# Side-chain edits in a minibinder against TsaE

The starting design is an 84-residue helical minibinder that lies against TsaE, a tRNA threonylcarbamoyladenosine biosynthesis protein from Gammaproteobacteria, mainly through its first helix. All structures and outcomes here are computed, with no laboratory measurement.

Target sequence: MTASVRLAGESATQALGASLAANPAVAASSGMVVHLLGELGMGKTTLVRSYLQGLGWRGRVKSPTYTLIEPYEWAHYRVYHFDLYRLGSPEELEFMGIRDYLNADSLCFVEWPERGQGVLPAADLRLSLTPAHADESARDLRAEAFADGALPWVQALREWEDTPA

Starting design: MRRRRRRRLRRSDVFHFYSVLFYMFREFGMSEAEKRENVELGKELLEEDPGLAERVREAQDNPEAFEALIEFLREALERRRRQQ

Predicted starting complex, target first:
């Protein structure tokens, strides 16, 4: 099951993240691994930030730099944002204890998942951000569900309408 | 308070510590044999020094503290290797 949407700019990416968090079936996500694909500056972290803020997180949200993971734990939420750009080899994830984050209560966002190939779990949901051909400020978001838990995300994206800020 | 050993580490403390340790291995170009030895010695250091997890947390967004932590770990692990 797949969906594709056009995001006119950063405000659209922010609006999508907020809309996903406002969707009860999407906001209830747990036990799910989301792979975020796209080059630097495509809006991956913006999407994660807007989603977390939509769920009620009030702290700072930034992609992890040195420690490869940023935990967001509040109320009943357990969300983990991995950025594997600086990962040396997939085996490092085993030593770091990544498996402790892969449980029924966790939602994991993984940027640069190819760096963890072989150890990192397969995606339940894949989100790919690429530049729009005709508009350098726009992005195409492609969503692919590989597990039933990801279907609400794809369905929400199919119903989403781009709303410029 | 200081007299009581704190054996419980948060899950993220362990992950962050090993992330820093592997960053150090890459920065200094360590061989696979050196990495395996230092992983075991690093585990011992984390278990023996209850303040280390806090130092890792303080270093996450502080470049000066991060550099100091890297140098501390490098020296501490070197010292432990020599004592074998």
């Amino acid at each position: 099951m797949t969906a594709s949407v056009r995001l006119a700019g950063e405000s659209a990416t922010q609006a999508l993240g907020a809309s996903l968090a406002a969707n009860p079936a999407v906001a209830a996500s747990s036990g799910m691994v989301v792979h975020l694909l796209g080059e630097l500056g495509m809006g991956k972290t913006t999407l994660v930030r807007s989603y977390l803020q939509g769920l009620g997180w009030r702290g700072r949200v930034k992609s992890p730099t040195y420690t490869l993971i940023e935990p967001y734990e509040w109320a009943h939420y357990r969300v983990y944002h991995f950025d594997l750009y600086r990962l040396g080899s997939p085996e490092e994830l085993e030593f770091m204890g990544i498996r402790d984050y892969l449980n029924a209560d966790s939602l994991c966002f993984v940027e640069w998942p190819e760096r963890g190939q072989g150890v990192l779990p397969a995606a339940d949901l894949r989100l790919s951000l690429t530049p729009a051909h005709a508009d350098e400020s726009a992005r195409d978001l492609r969503a692919e569900a590989f597990a039933d838990g990801a279907l609400p995300w794809v369905q929400a994206l199919r119903e989403w309408e781009d709303t410029p800020a | 308070m200081r007299r009581r050993r704190r054996r419980r580490l948060r899950r993220s403390d362990v992950f962050h510590f090993y992330s820093v340790l592997f960053y150090m291995f890459r920065e200094f170009g360590m061989s696979e044999a050196e990495k395996r030895e230092n992983v075991e010695l690093g585990k011992e250091l984390l278990e023996e020094d209850p303040g280390l997890a806090e130092r890792v947390r303080e270093a996450q967004d502080n470049p000066e503290a991060f550099e100091a932590l890297i140098e501390f770990l490098r020296e501490a692990l070197e010292r432990r290797r020599r004592q074998q």

In binder helix 1, F15, Y18 and F22 cover a hydrophobic patch that includes target I69, F95, M96 and Y101. Binder S19 hydrogen-bonds to the backbone of target T67, while binder R26 and D61 form salt bridges with target E92 and K62, respectively. Each step edits the baseline, the best design so far.

## Step 1: S19→L

The S19→L edit seems to hurt predicted binding. Serine hydrogen-bonds to the target's T67 backbone, whereas the leucine variant cannot be placed reliably. A bulkier, nonpolar side chain probably leaves that backbone without a partner.

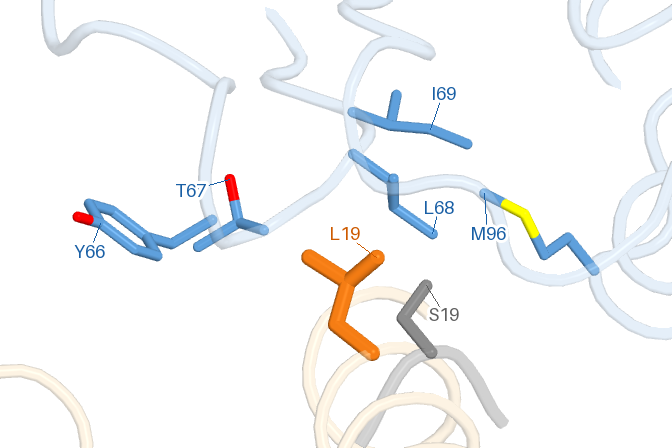
Binder edit S19→L near target T67, L68 and I69, with the old side chain gray, the new one orange and target residues blue. In every panel, a dashed line is a polar contact in that particular model; only those that persist from model to model count as bonds in the text.

## Step 2: F15→L and H16→R

With F15→L and H16→R, predicted binding underperforms the baseline. In helix 1, F15 contacts target I69, F82, M96, I98 and Y101, and H16 touches target T67. The variant has no dependable pose. Losing the aromatic ring may weaken hydrophobic packing, but the edits cannot be separated.

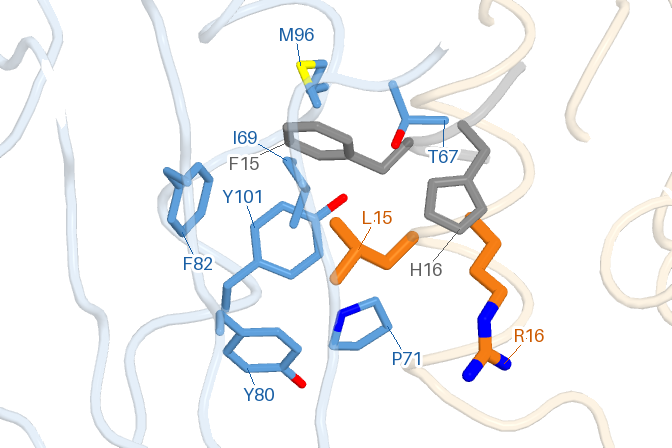
Binder edits F15→L and H16→R near target T67, I69, F82 and Y101.

## Step 3: S19→N

In silico, the affinity of the S19→N variant improves greatly, and it becomes the baseline. The binder shifts, and N19 lies against target Y66 and T67 while hydrogen-bonding to the backbone of L68 and I69. Its amide can both donate and accept hydrogen bonds, which plausibly suits this exposed backbone. Binder F15 also exchanges target F82 for P71 and Y80.

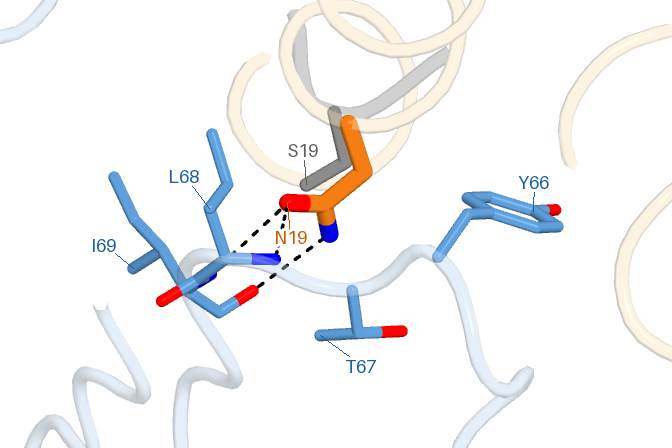
Binder edit S19→N near target Y66, T67, L68 and I69, with the old binder superimposed on the new pose.

## Step 4: R11→H and F15→Y

Binding-wise, the variant with R11→H and F15→Y is predicted to be severely impaired. At helix 1 position 11, a salt bridge with target E73 becomes a hydrogen bond. Y15 keeps the phenylalanine's contacts with target I69, P71, Y80 and Y101. Either the lost charge or a hydroxyl in a hydrophobic site could be responsible.

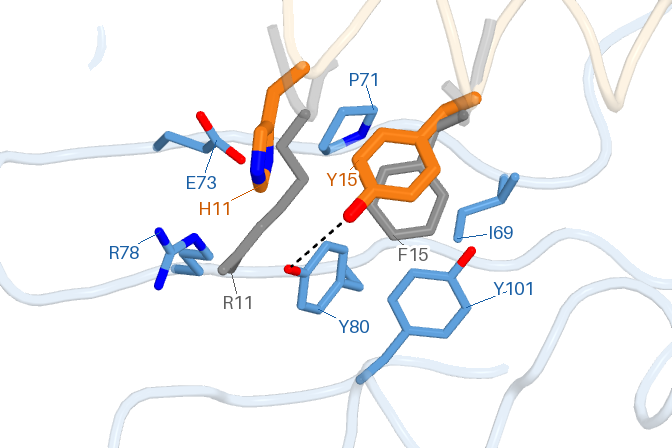
Binder edits R11→H and F15→Y near target I69, P71, E73, Y80 and Y101.

## Step 5: Y23→A and E32→F

Against the baseline, Y23→A with E32→F gives much weaker predicted binding. In helix 1, alanine loses the tyrosine's contact with target Y66. In helix 2, F32 rests against target E91 and F95 but gives up a hydrogen bond to S89, and nearby binder K35 loses target E92. These losses may outweigh the new packing.

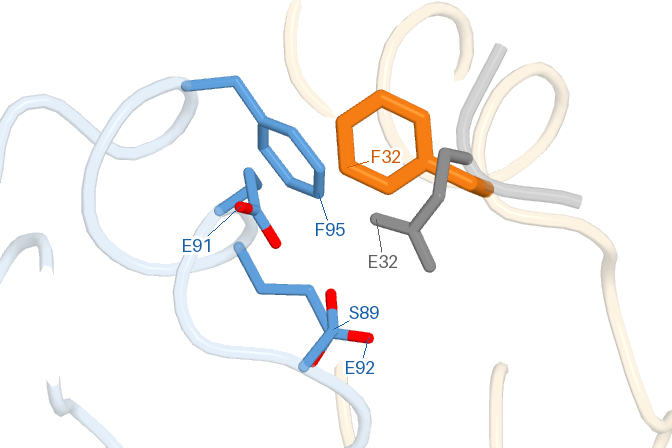
Binder edit E32→F near target S89, E91, E92 and F95.

## Step 6: S12→R and F25→W

The S12→R and F25→W edits seem to help predicted binding, and both are carried forward. Where S12 only grazes target P71, arginine lies against it and forms a salt bridge with E73. F25 has no stable contact, but the larger tryptophan reaches target E92 and M96. Binder R11 switches its salt bridge from target E73 to D105. Either longer helix 1 side chain could account for the gain.

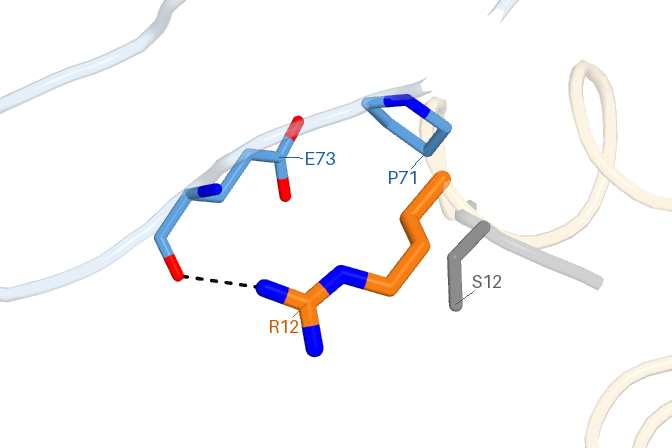
Binder edit S12→R near target P71 and E73.

## Step 7: R11→K and N19→L

With R11→K and N19→L, predicted binding falls far short of the baseline, and no reliable pose emerges. In the baseline, R11 engages target Y80, Y101 and D105, while N19 bonds to the L68 and I69 backbone. Leucine cannot make those backbone bonds, consistent with step 1, although lysine may also contribute.

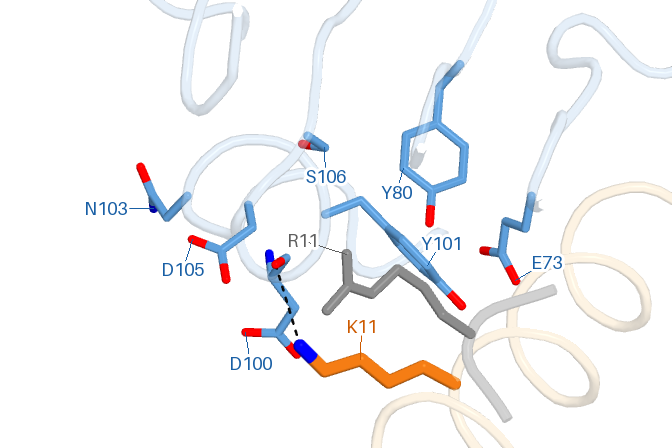
Binder edit R11→K near target Y80, Y101 and D105.

## Step 8: N19→D

In silico, the affinity of the N19→D variant declines sharply, and its placement is uncertain. Aspartate matches asparagine in size but is charged and lacks a side-chain hydrogen-bond donor. The target backbone at L68 and I69 therefore appears to select for chemistry as well as shape.

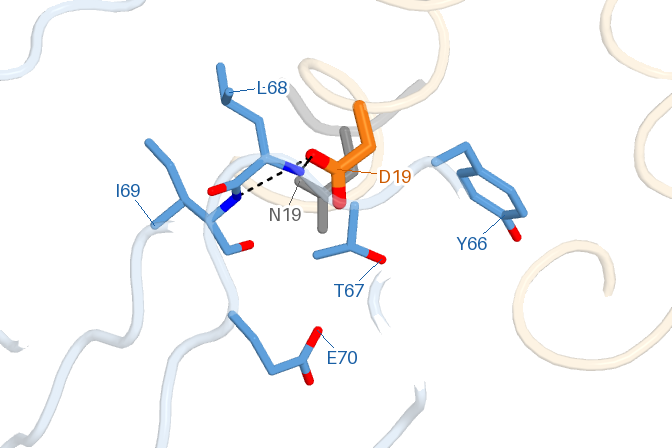
Binder edit N19→D near target T67, L68 and I69.

## Step 9: Y23→V and E32→Q

Binding-wise, the variant with Y23→V and E32→Q is predicted to be improved, and it becomes the baseline. Position 23 trades target Y66 for T67, so an aromatic ring appears dispensable there. Q32 keeps the contact with target F95, hydrogen-bonds to S89 and removes a negative charge beside E91. Binder R11, V14 and Y18 also gain interactions with target Y101. Relieved repulsion may contribute, but neither edit is tested alone.

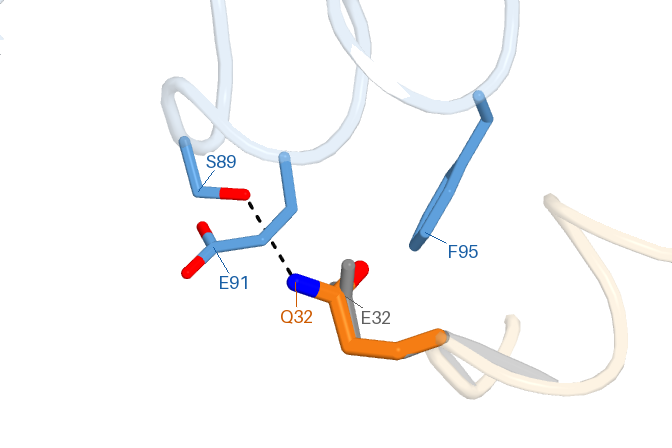
Binder edit E32→Q near target S89, E91 and F95.

## Step 10: Y18→M

Compared with the baseline, Y18→M gives weaker predicted binding. From helix 1, tyrosine spans target I69, M96, I98 and Y101 and hydrogen-bonds to the M96 backbone. Methionine retains only the packing against M96, suggesting that this site favors a broad ring with a polar tip.

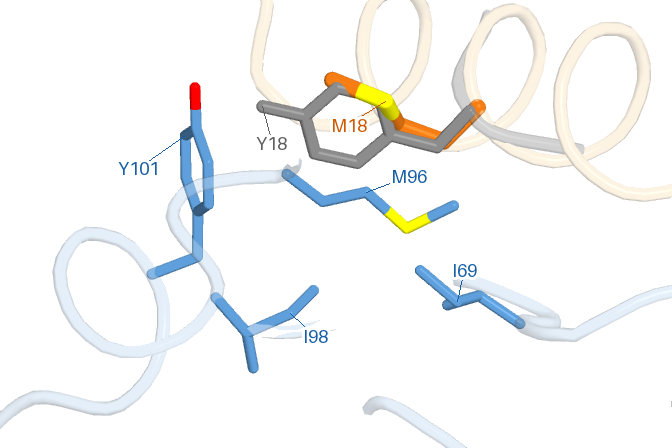
Binder edit Y18→M near target I69, M96, I98 and Y101.

## Step 11: R12→N and K43→I

The R12→N and K43→I edits seem to make no difference to predicted binding, and the baseline stays. R12 by now contacts only target P71, whereas N12 touches both P71 and E73. In helix 2, isoleucine loses the lysine's hydrogen bond to target Y101. Both positions may be tolerant, or their effects may cancel.

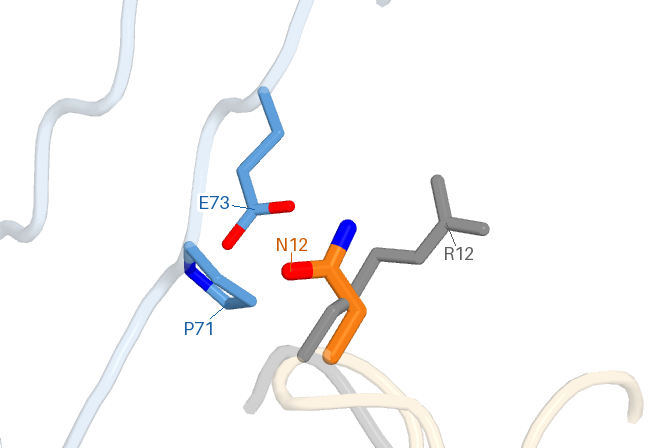
Binder edit R12→N near target P71 and E73.

## Step 12: F22→S and D61→E

With F22→S and D61→E, predicted binding underperforms the baseline. F22 in helix 1 nestles among target T67, L68, R86 and L87, but serine only brushes L68. In helix 3, E61 keeps the salt bridge to target K62 and loses the one to R60. The emptied space is a plausible cause, although the lost charge pair may also matter.

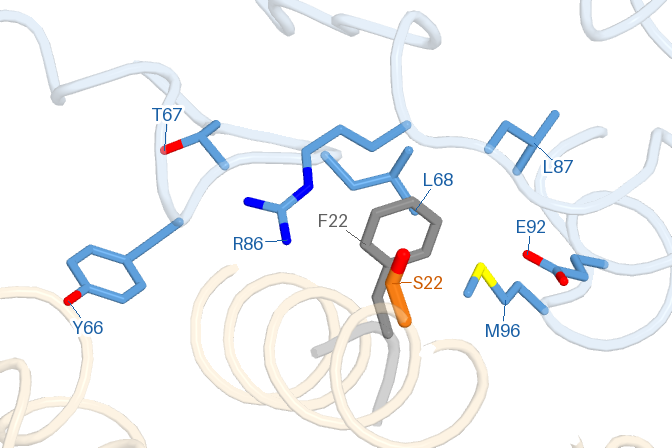
Binder edit F22→S near target T67, L68, R86 and L87.

## Step 13: R26→G

In silico, the affinity of the R26→G variant declines relative to the baseline. Arginine hydrogen-bonds to the backbone of target R86 and forms a salt bridge with E92, whereas glycine makes no lasting contact. The lost interactions probably explain the decline, and glycine may also loosen helix 1.

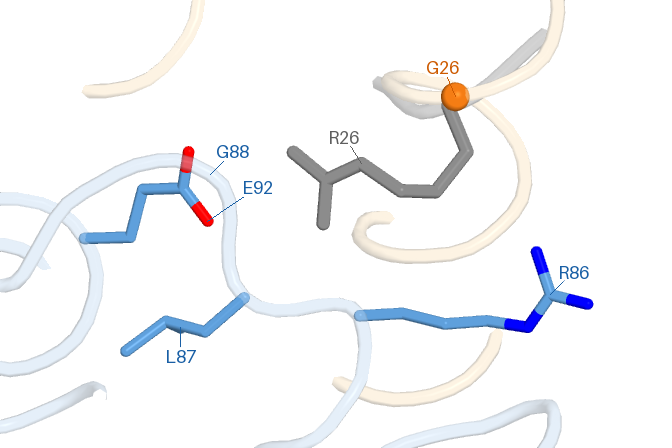
Binder edit R26→G near target R86 and E92.

## Step 14: R11→F and R26→Y

Binding-wise, the variant with R11→F and R26→Y is predicted to be heavily impaired. F11 still touches target Y80 and Y101, and Y26 still touches R86. However, the salt bridges to target D105 and E92 disappear, as do the hydrogen bonds to the Y101 and R86 backbone. Packing alone appears insufficient to replace this pair of arginines.

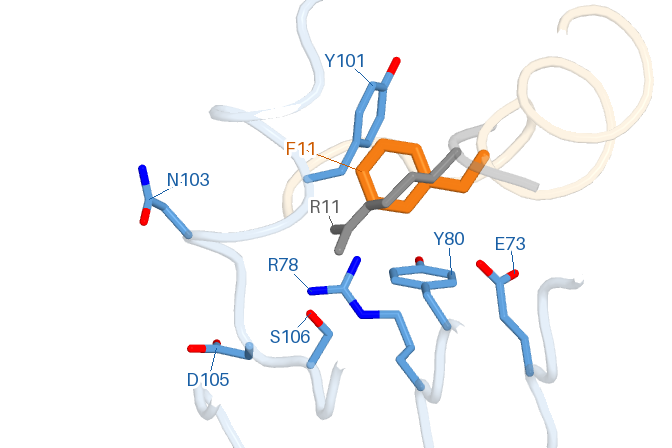
Binder edit R11→F near target Y80, Y101 and D105.

## Step 15: N19→H

Against the baseline, N19→H gives far weaker predicted binding and no trustworthy pose. Histidine can donate and accept hydrogen bonds, but its bulkier ring probably cannot reproduce the amide's geometry against the backbone of target L68 and I69.

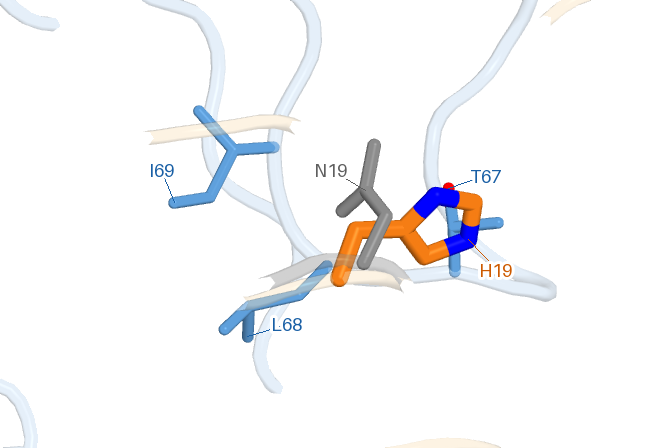
Binder edit N19→H near target T67, L68 and I69, with the variant superimposed on the earlier pose.

## Step 16: R11→W and W25→M

The R11→W and W25→M edits seem to hurt predicted binding greatly. W11 contacts target P71, E73 and Y80 and hydrogen-bonds to E73, but gives up the arginine's links to Y101 and D105. M25 loses the tryptophan's hold on target E92 and M96. Helix 1 thus sheds interactions at two sites, and either loss could dominate.

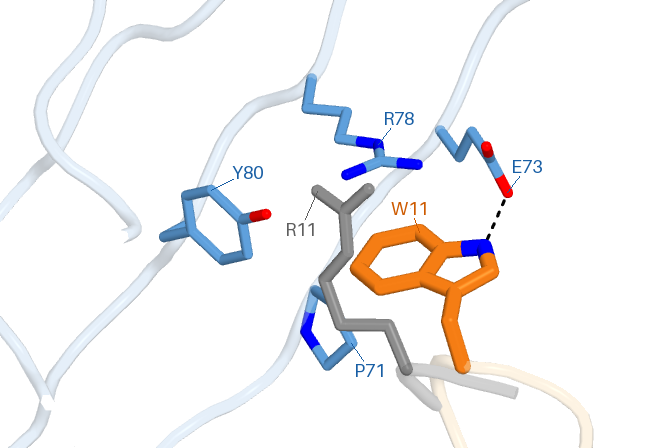
Binder edit R11→W near target P71, E73 and Y80, with the old binder superimposed on the new pose.

## Step 17: Q32→K

Predicted binding of the Q32→K variant parallels the baseline, which is retained. Lysine keeps the contact with target F95 and exchanges the hydrogen bond to S89 for a salt bridge with E91. The two polar interactions appear to be of similar value.

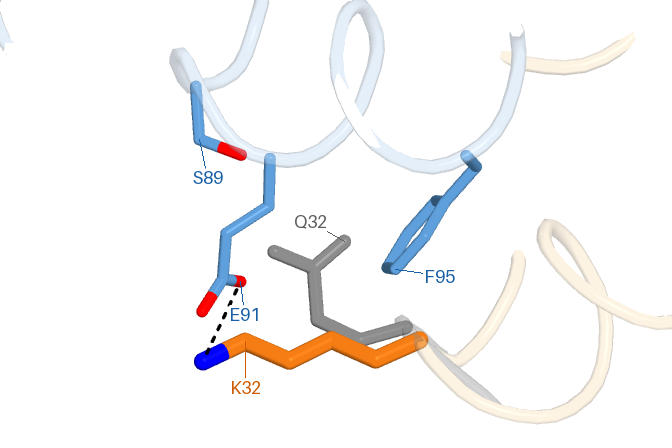
Binder edit Q32→K near target S89, E91 and F95.

## Final design and target preferences

The best design comes from step 9 and carries S12→R, S19→N, Y23→V, F25→W and E32→Q. Its interface is modelled with confidence, and its predicted binding far exceeds that of the starting design.

Final design: MRRRRRRRLRRRDVFHFYNVLFVMWREFGMSQAEKRENVELGKELLEEDPGLAERVREAQDNPEAFEALIEFLREALERRRRQQ

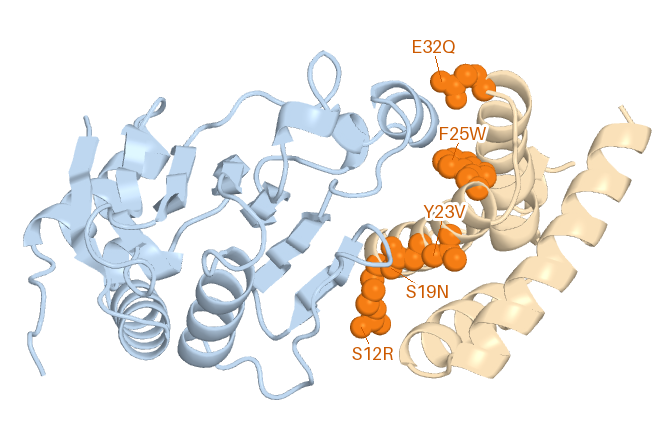
The final complex, with the target pale blue, the binder pale orange and side chains that differ from the start as orange spheres.

The predictions favor an interface carried by helix 1, with asparagine at binder position 19 facing the backbone of target L68 and I69. Serine, leucine, aspartate and histidine all fare worse there. Binder Y18 covers the hydrophobic patch around target M96 and Y101. Aromatic F15, F22 and W25 extend the packing, although their roles are inferred only from paired edits.

On the flanks, the predictions favor binder R26 opposite target E92 and probably R11 opposite target D105, though position 11 is never edited alone. Binder position 32 accepts glutamine or lysine beside target E91, position 23 accommodates valine, and positions 12 and 43 appear more tolerant. The edits to avoid are those that disturb the amide at position 19, shrink the central aromatics or trade the flanking salt bridges for packing alone.